User: A tyrosine sits on a strand of the target, a Bacteroidota response regulator, in a site flanked by helices and loops. The binder is a nanobody, numbered sequentially along its chain.

Target sequence: MKKIAVLDDDLVVLEILEVALGNLYEVKLFDHPNKLISYLDNELPDLIVMDYLLHEKNGDLISKQIKENPVTNHIPIIMFSASILKPEIIENSKCDAYIAKPFDLAELENTIAHHLQNHS

Starting nanobody: EVQLVESGGGLVQAGGSLRLSCAASGFTYPIYAMTWYRQAPGKEREWVAAIFNDGSIYYADSVKGRFTISRDNSKNTVYLQMNSLKPEDTAVYYCNVVEQPTPNTYVFYWGQGTQVTVSS

Backbone model:
């Protein structure tokens, strides 16, 4: 069973995503970037889903750390955010997919499946 | 199967010109943006220029007036015309394509890169 790490500081979102994804995947929830980074020192998920705006632009910093580390740089990153993909986000983002809110869960599930297929 | 085929890199003297091409094929959904990035030795990958599906075009300040991005809509091919090249333009240049499977979902694809070397 593929392992998905989810990072969002909104606990309600984390719970919703655990229920929605837990039938297909092993889901690991993180409410703070430091907890995800510590987890990555010990285990490697098959994919990471994270909110783009974690304490301002922490999402960009976290994705940069992951993509620049040779141990973790292969892990696909899906970001989601309240805004559509704008030029400044393209300029700064280090992700494999970006999903603008509002989205339905099927869009997230399809994007996850796509990136897990390309990495298997 | 998605494919990005980059070409046009090489060795050129300062003040010279090169034209990079990136042919994109195998996409099922509309292409939202086509982008060039570069990575110089010992530096982080940086954004260079982007062209969006609505025709809008953006450049990094370091290349404005010297580089021109364009695309051929019929071939899904993006070009980067690089004029007045300087040694600091030496880098691996990467094509990036953003596919839009739904109005809210954006998926990123990367080329393998093409080397540009500008000698003084």

How do they meet?

Advisor: That tyrosine, the target's Tyr98, pairs backbone to backbone with Tyr106 in the nanobody's CDR3 loop, and neighbouring CDR3 residues pair with the target's Asp96 and Ala100. The structures and every shift in binding are computed, with no measurement to confirm them.

User: Would Thr105Gly, in CDR3, be worth keeping for binding?

Advisor: No, predicted binding declines sharply. Thr105 only grazes the target's Tyr98, Ile99, Glu107 and Thr111, yet with glycine the nanobody cannot be placed reliably. Losing the branched side chain may leave this extended stretch too flexible.

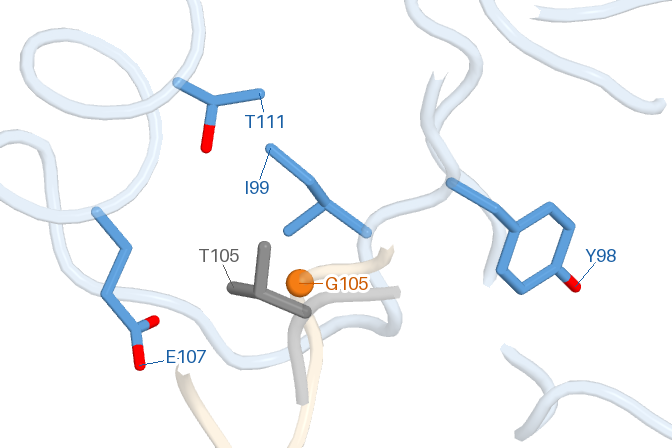
Thr105Gly overlaid on the earlier design's pose, with the old side chain gray, the new residue orange and the target's Tyr98, Ile99, Glu107 and Thr111 blue. The close-ups each come from a single predicted structure, whose polar contacts are dashed; only those that persist from model to model count as bonds in the text.

User: Is binding lower or higher after Thr105Val?

Advisor: Much higher, by prediction, and this variant becomes the current lead. Valine has threonine's shape with a methyl replacing the hydroxyl, and it settles against the target's Ile99 and Glu107, suggesting a spot that favors a small nonpolar group. The nanobody's Tyr37 also moves its hydrogen bond from the backbone of the target's Ile90 to that of Pro87.

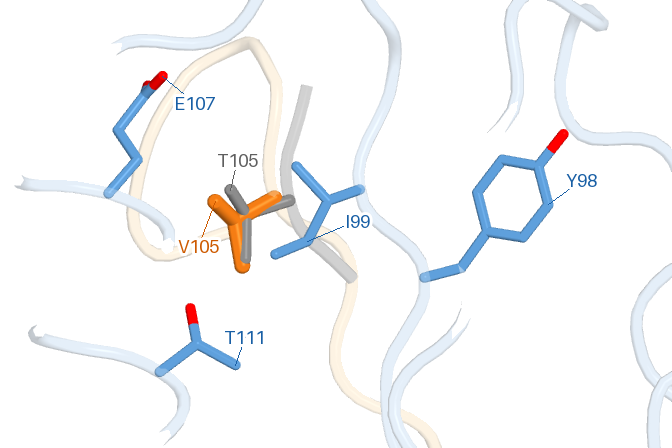
Thr105Val beside the target's Tyr98, Ile99, Glu107 and Thr111.

User: Does Phe108Pro, further along CDR3, leave binding unchanged?

Advisor: No, predicted binding goes down. Phe108 rests against the target's Leu85, Ile90, Cys95, Asp96 and Tyr98 and forms a backbone hydrogen bond with Asp96. Proline reaches only Asp96 and Tyr98 and has no amide hydrogen to donate. Both losses probably contribute.

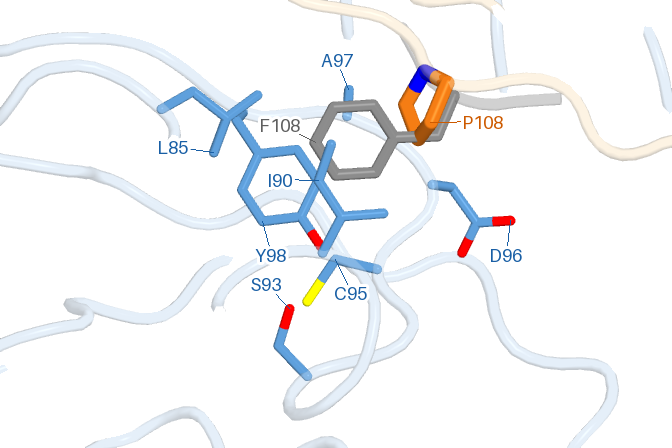
Phe108Pro with the target's Leu85, Ile90, Cys95, Asp96 and Tyr98.

User: Is Phe52Tyr, in CDR2, beneficial, detrimental or neutral?

Advisor: Detrimental, the predictions say. In the current lead, Phe52 has no consistent contact with the target, and tyrosine merely brushes the target's Leu85, Lys86 and Pro87. Meanwhile the nanobody's Tyr32 and Tyr37 stop resting on the target's Leu85 and Ile90, so the added hydroxyl may disturb the nearby fit.

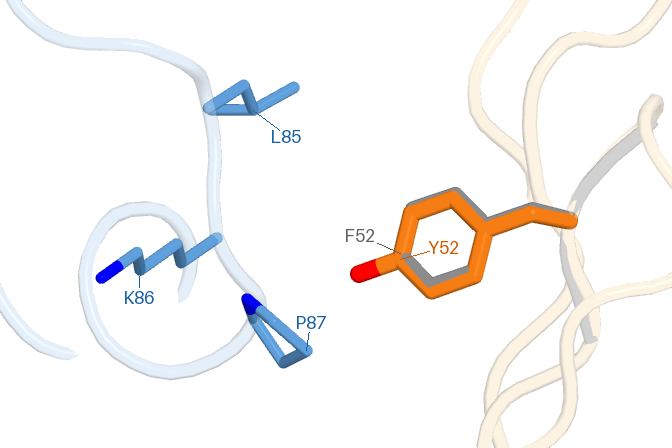
Phe52Tyr near the target's Leu85, Lys86 and Pro87.

User: If Phe108Leu were adopted, would binding benefit?

Advisor: No, it is predicted to weaken. Leucine keeps the backbone bond to the target's Asp96 and still meets Leu85, Ile90 and Cys95, but exchanges Tyr98 for Ala97. The nanobody's Arg45 also loses its salt bridge to the target's Glu91. The broad ring may simply fit this surface better than leucine does.

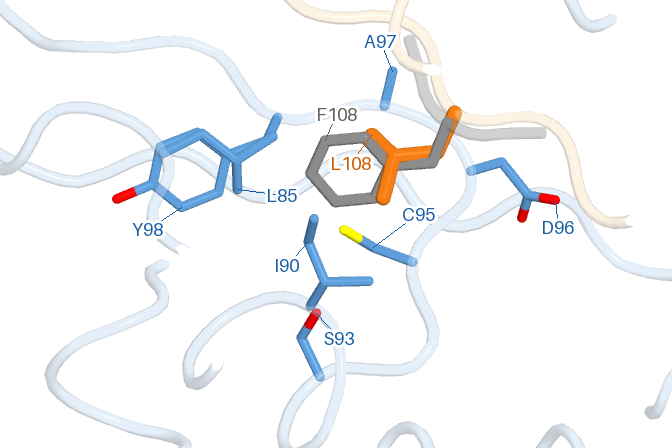
Phe108Leu among the target's Leu85, Ile90, Cys95, Asp96, Ala97 and Tyr98.

User: Which way does binding move with Phe52Tyr and CDR3's Asn104Arg together?

Advisor: Lower, as modelled. Arginine keeps asparagine's backbone bond to the target's Ala100, replaces a hydrogen bond to Glu107 with a salt bridge, and reaches Pro102 and Phe103. Tyr52 only skims the target's Pro87. Since Phe52Tyr is unfavorable alone, the decline cannot be pinned on arginine.

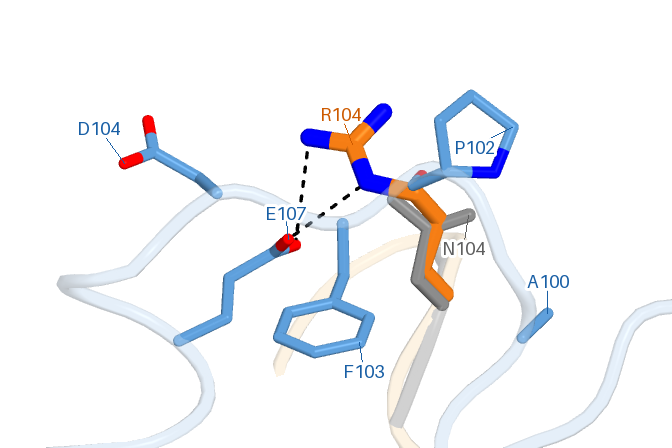
Asn104Arg with the target's Ala100, Pro102, Phe103 and Glu107.

User: Does binding stay the same with Thr102His, also in CDR3?

Advisor: No, computed binding falls. Histidine touches and hydrogen-bonds to the target's Glu107 just as threonine does, so its own contacts don't explain this. The nanobody's Asn104 does lose its hydrogen bond to that glutamate, which hints that the larger ring unsettles a shared arrangement.

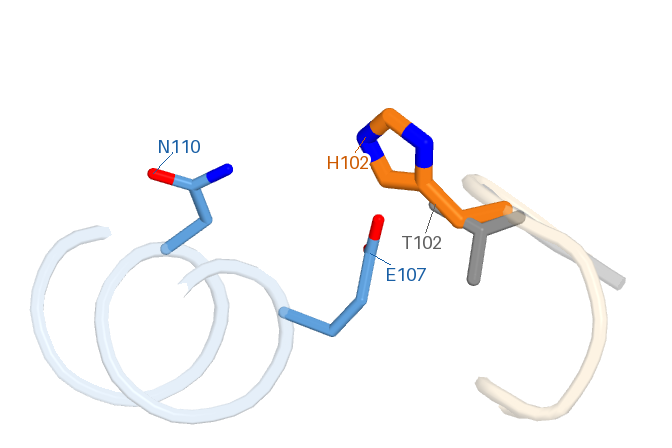
Thr102His beside the target's Glu107 and Asn110.

User: How would you label Val105Phe: beneficial, detrimental or neutral?

Advisor: Strongly detrimental, by prediction. The ring keeps valine's contacts with the target's Ile99 and Glu107 and adds Phe103 and Leu108. However, the nanobody's Asn104 loses its bond to the target's Glu107, Val107 leaves the target's His115, and Arg45 loses its salt bridge. Accommodating so much bulk probably displaces the loop.

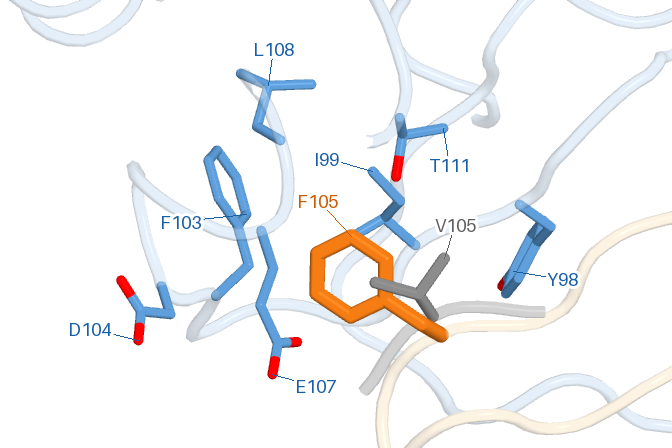
Val105Phe with the target's Ile99, Phe103, Glu107 and Leu108.

User: Would Ala33Leu, in CDR1, be worth adopting together with Phe108Pro?

Advisor: Yes, predicted binding improves, making this the current lead. Alanine has no lasting contact, whereas leucine reaches the target's Pro87, a natural nonpolar partner. Pro108 again touches only the target's Asp96 and Tyr98, and the nanobody's Tyr32 regains a hydrogen bond to the backbone of the target's Leu85. Because proline alone is unfavorable on the same background, the gain probably comes from leucine, by itself or in concert with proline.

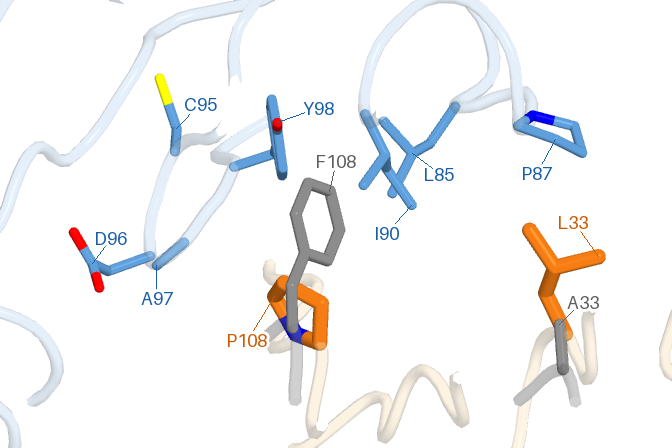
Ala33Leu and Phe108Pro with the target's Leu85, Pro87, Ile90, Asp96 and Tyr98.

User: Is binding higher or lower after Asn104Asp?

Advisor: Far lower in the prediction, which finds no dependable arrangement for the complex. Asn104 hydrogen-bonds to the target's Glu107 and to the backbones of Ala100 and Pro102. Aspartate is similar in size, but its side chain cannot donate hydrogen bonds, and its negative charge probably repels the glutamate.

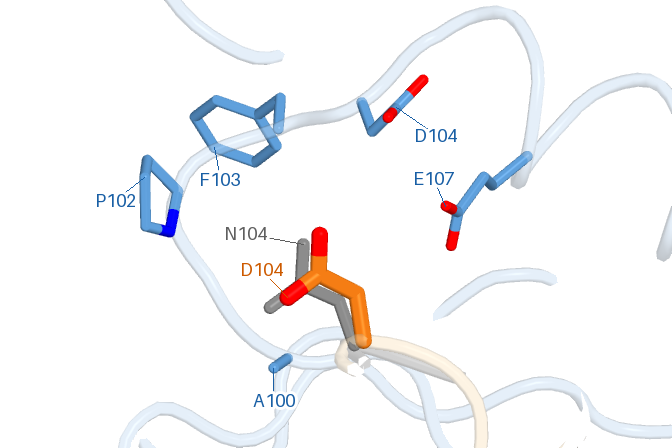
Asn104Asp near the target's Ala100, Pro102, Asp104 and Glu107.

User: Does Val107Ile, in CDR3, leave binding where it is?

Advisor: No, modelled binding goes up, and this variant is now the current lead. Valine sits at the fringe of the target's Asp96, Ala97 and His115, while isoleucine rests firmly against His115. Its extra carbon seems to close a small gap while preserving the branched shape that suits an extended backbone.

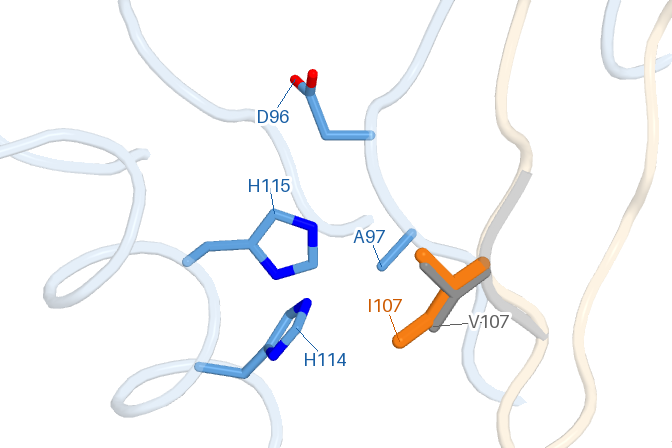
Val107Ile with the target's Asp96, Ala97, His114 and His115.

User: Which label fits Asn104Arg on its own: beneficial, detrimental or neutral?

Advisor: Neutral, as predicted, so the current lead keeps asparagine. Arginine preserves the bonds to the backbones of the target's Ala100 and Pro102, forms a salt bridge with Glu107 and leans on Ala100 and Phe103. The cost of ordering and desolvating a long, charged side chain may cancel those gains.

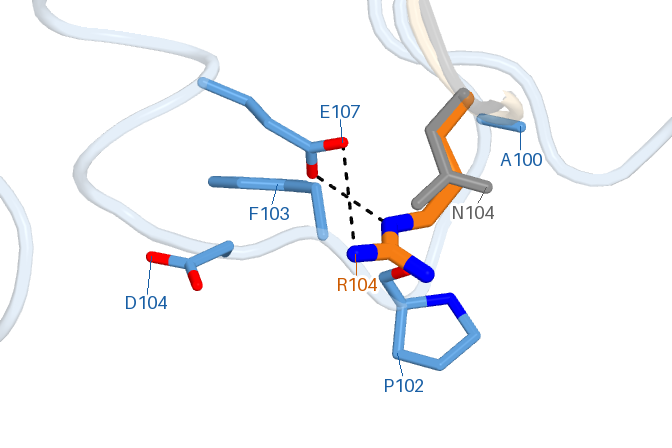
Asn104Arg beside the target's Ala100, Pro102, Phe103 and Glu107.

User: Would Val105Lys be worth keeping?

Advisor: No, expected binding drops steeply. Valine lies against the target's Glu107, but with lysine no trustworthy binding pose emerges. Despite the nearby acid, a long, charged side chain appears ill suited to this confined spot beside the target's Ile99.

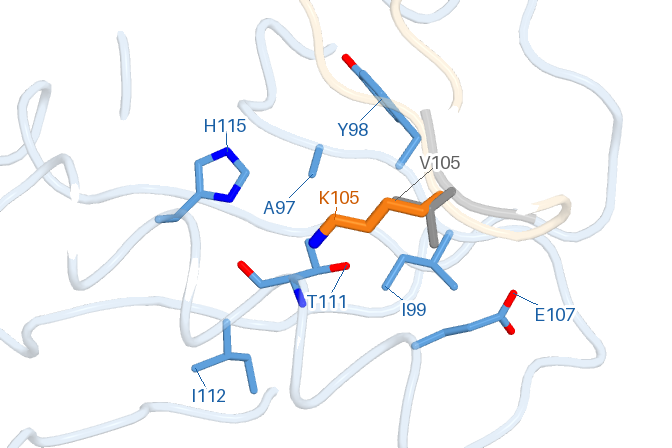
Val105Lys overlaid on the earlier design's pose, near the target's Ile99, Glu107, Thr111 and His115.

User: Does Pro108Asn lower binding or raise it?

Advisor: Neither; predicted binding is essentially the same, and proline stays. Asparagine restores the backbone bond to the target's Asp96, bonds to the backbone of Cys95 and touches Ile90, while giving up proline's contact with Tyr98. The new bonds may only repay the cost of taking a polar group out of water.

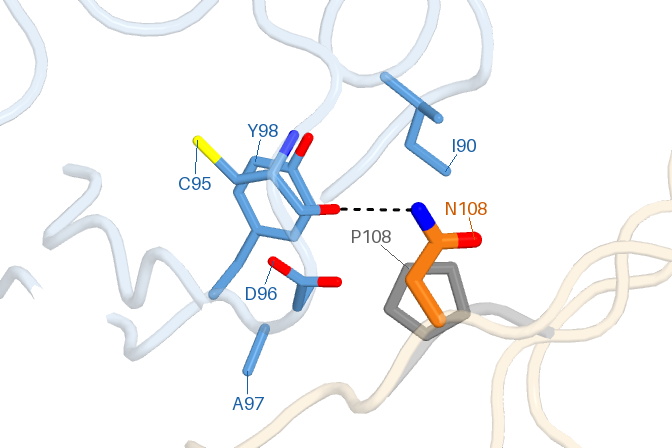
Pro108Asn with the target's Ile90, Cys95, Asp96 and Tyr98.

User: Is binding unchanged by Val105Thr?

Advisor: No, it is computed to go down. Valine's close contact with the target's Glu107 gives way to glancing contacts with Tyr98, Ile99, Glu107 and Thr111, and the nanobody's Asn104 loses its hold on that glutamate. This reversal supports the inference that methyl suits the spot better than hydroxyl.

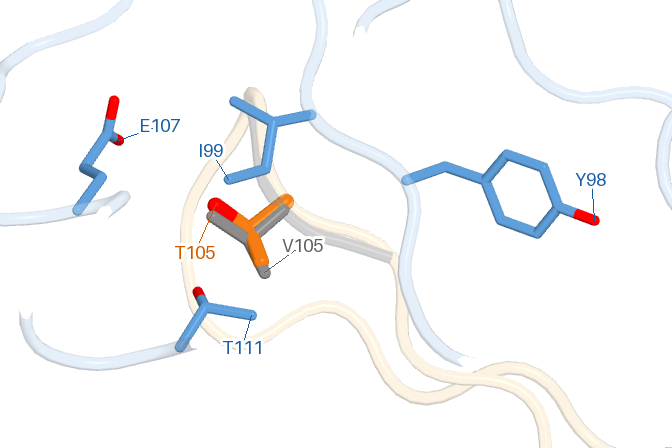
Val105Thr beside the target's Tyr98, Ile99, Glu107 and Thr111.

User: Are Thr102Tyr and Ile107Phe together beneficial, detrimental or neutral?

Advisor: Detrimental, according to the prediction. Tyr102 still touches the target's Glu107 but hydrogen-bonds to Asn110 instead. Phe107 spreads from the target's His115 onto Ala97, Thr111 and His114. The nanobody's Asn104 also loses its bond to the target's Glu107. Weaker anchoring at that glutamate could explain the decline, but neither substitution can be blamed individually.

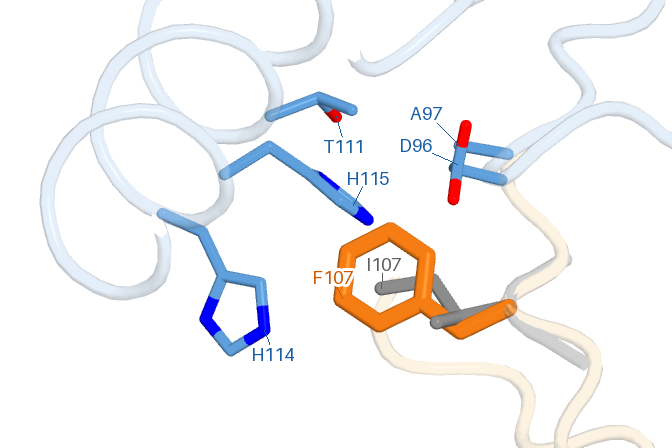
Ile107Phe with the target's Ala97, Thr111, His114 and His115.

User: Which design comes out best overall?

Advisor: The one carrying Ala33Leu, Thr105Val, Val107Ile and Phe108Pro. It is predicted to bind far better than the starting nanobody, and its interface is modelled with confidence.

Final sequence: EVQLVESGGGLVQAGGSLRLSCAASGFTYPIYLMTWYRQAPGKEREWVAAIFNDGSIYYADSVKGRFTISRDNSKNTVYLQMNSLKPEDTAVYYCNVVEQPTPNVYIPYWGQGTQVTVSS

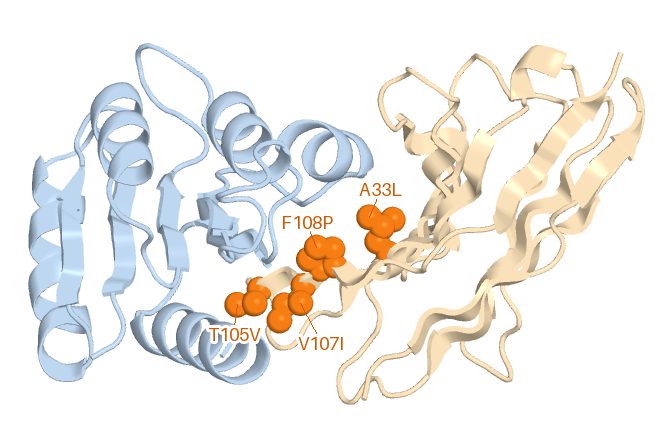
The whole final complex, with the target pale blue, the nanobody pale orange and the side chains that differ from the start as orange spheres.

User: So what does this target want from a binder?

Advisor: The predictions favor an extended CDR3 whose Asn104 and Tyr106 pair with the backbone of the target's Ala100 and Tyr98. Binder position 105 is especially selective: it wants small, branched, nonpolar valine, with threonine poorer and glycine, phenylalanine and lysine far poorer. Beside the target's Glu107, they favor compact threonine at binder position 102 and a hydrogen-bond donor at 104, either asparagine or arginine.

They also favor modest nonpolar additions, namely Ile107 against the target's His115 and probably Leu33 against its Pro87, while the binder's Tyr32 and Tyr37 cover the target's Leu85 and Ile90. At binder position 108, phenylalanine beats leucine and proline when Ala33 is present, while proline and asparagine fare alike alongside Leu33.

What they disfavor is aspartate at binder position 104, tyrosine at 52, and bulky rings that cost Asn104 its bond to the target's Glu107, even when those rings make new contacts of their own.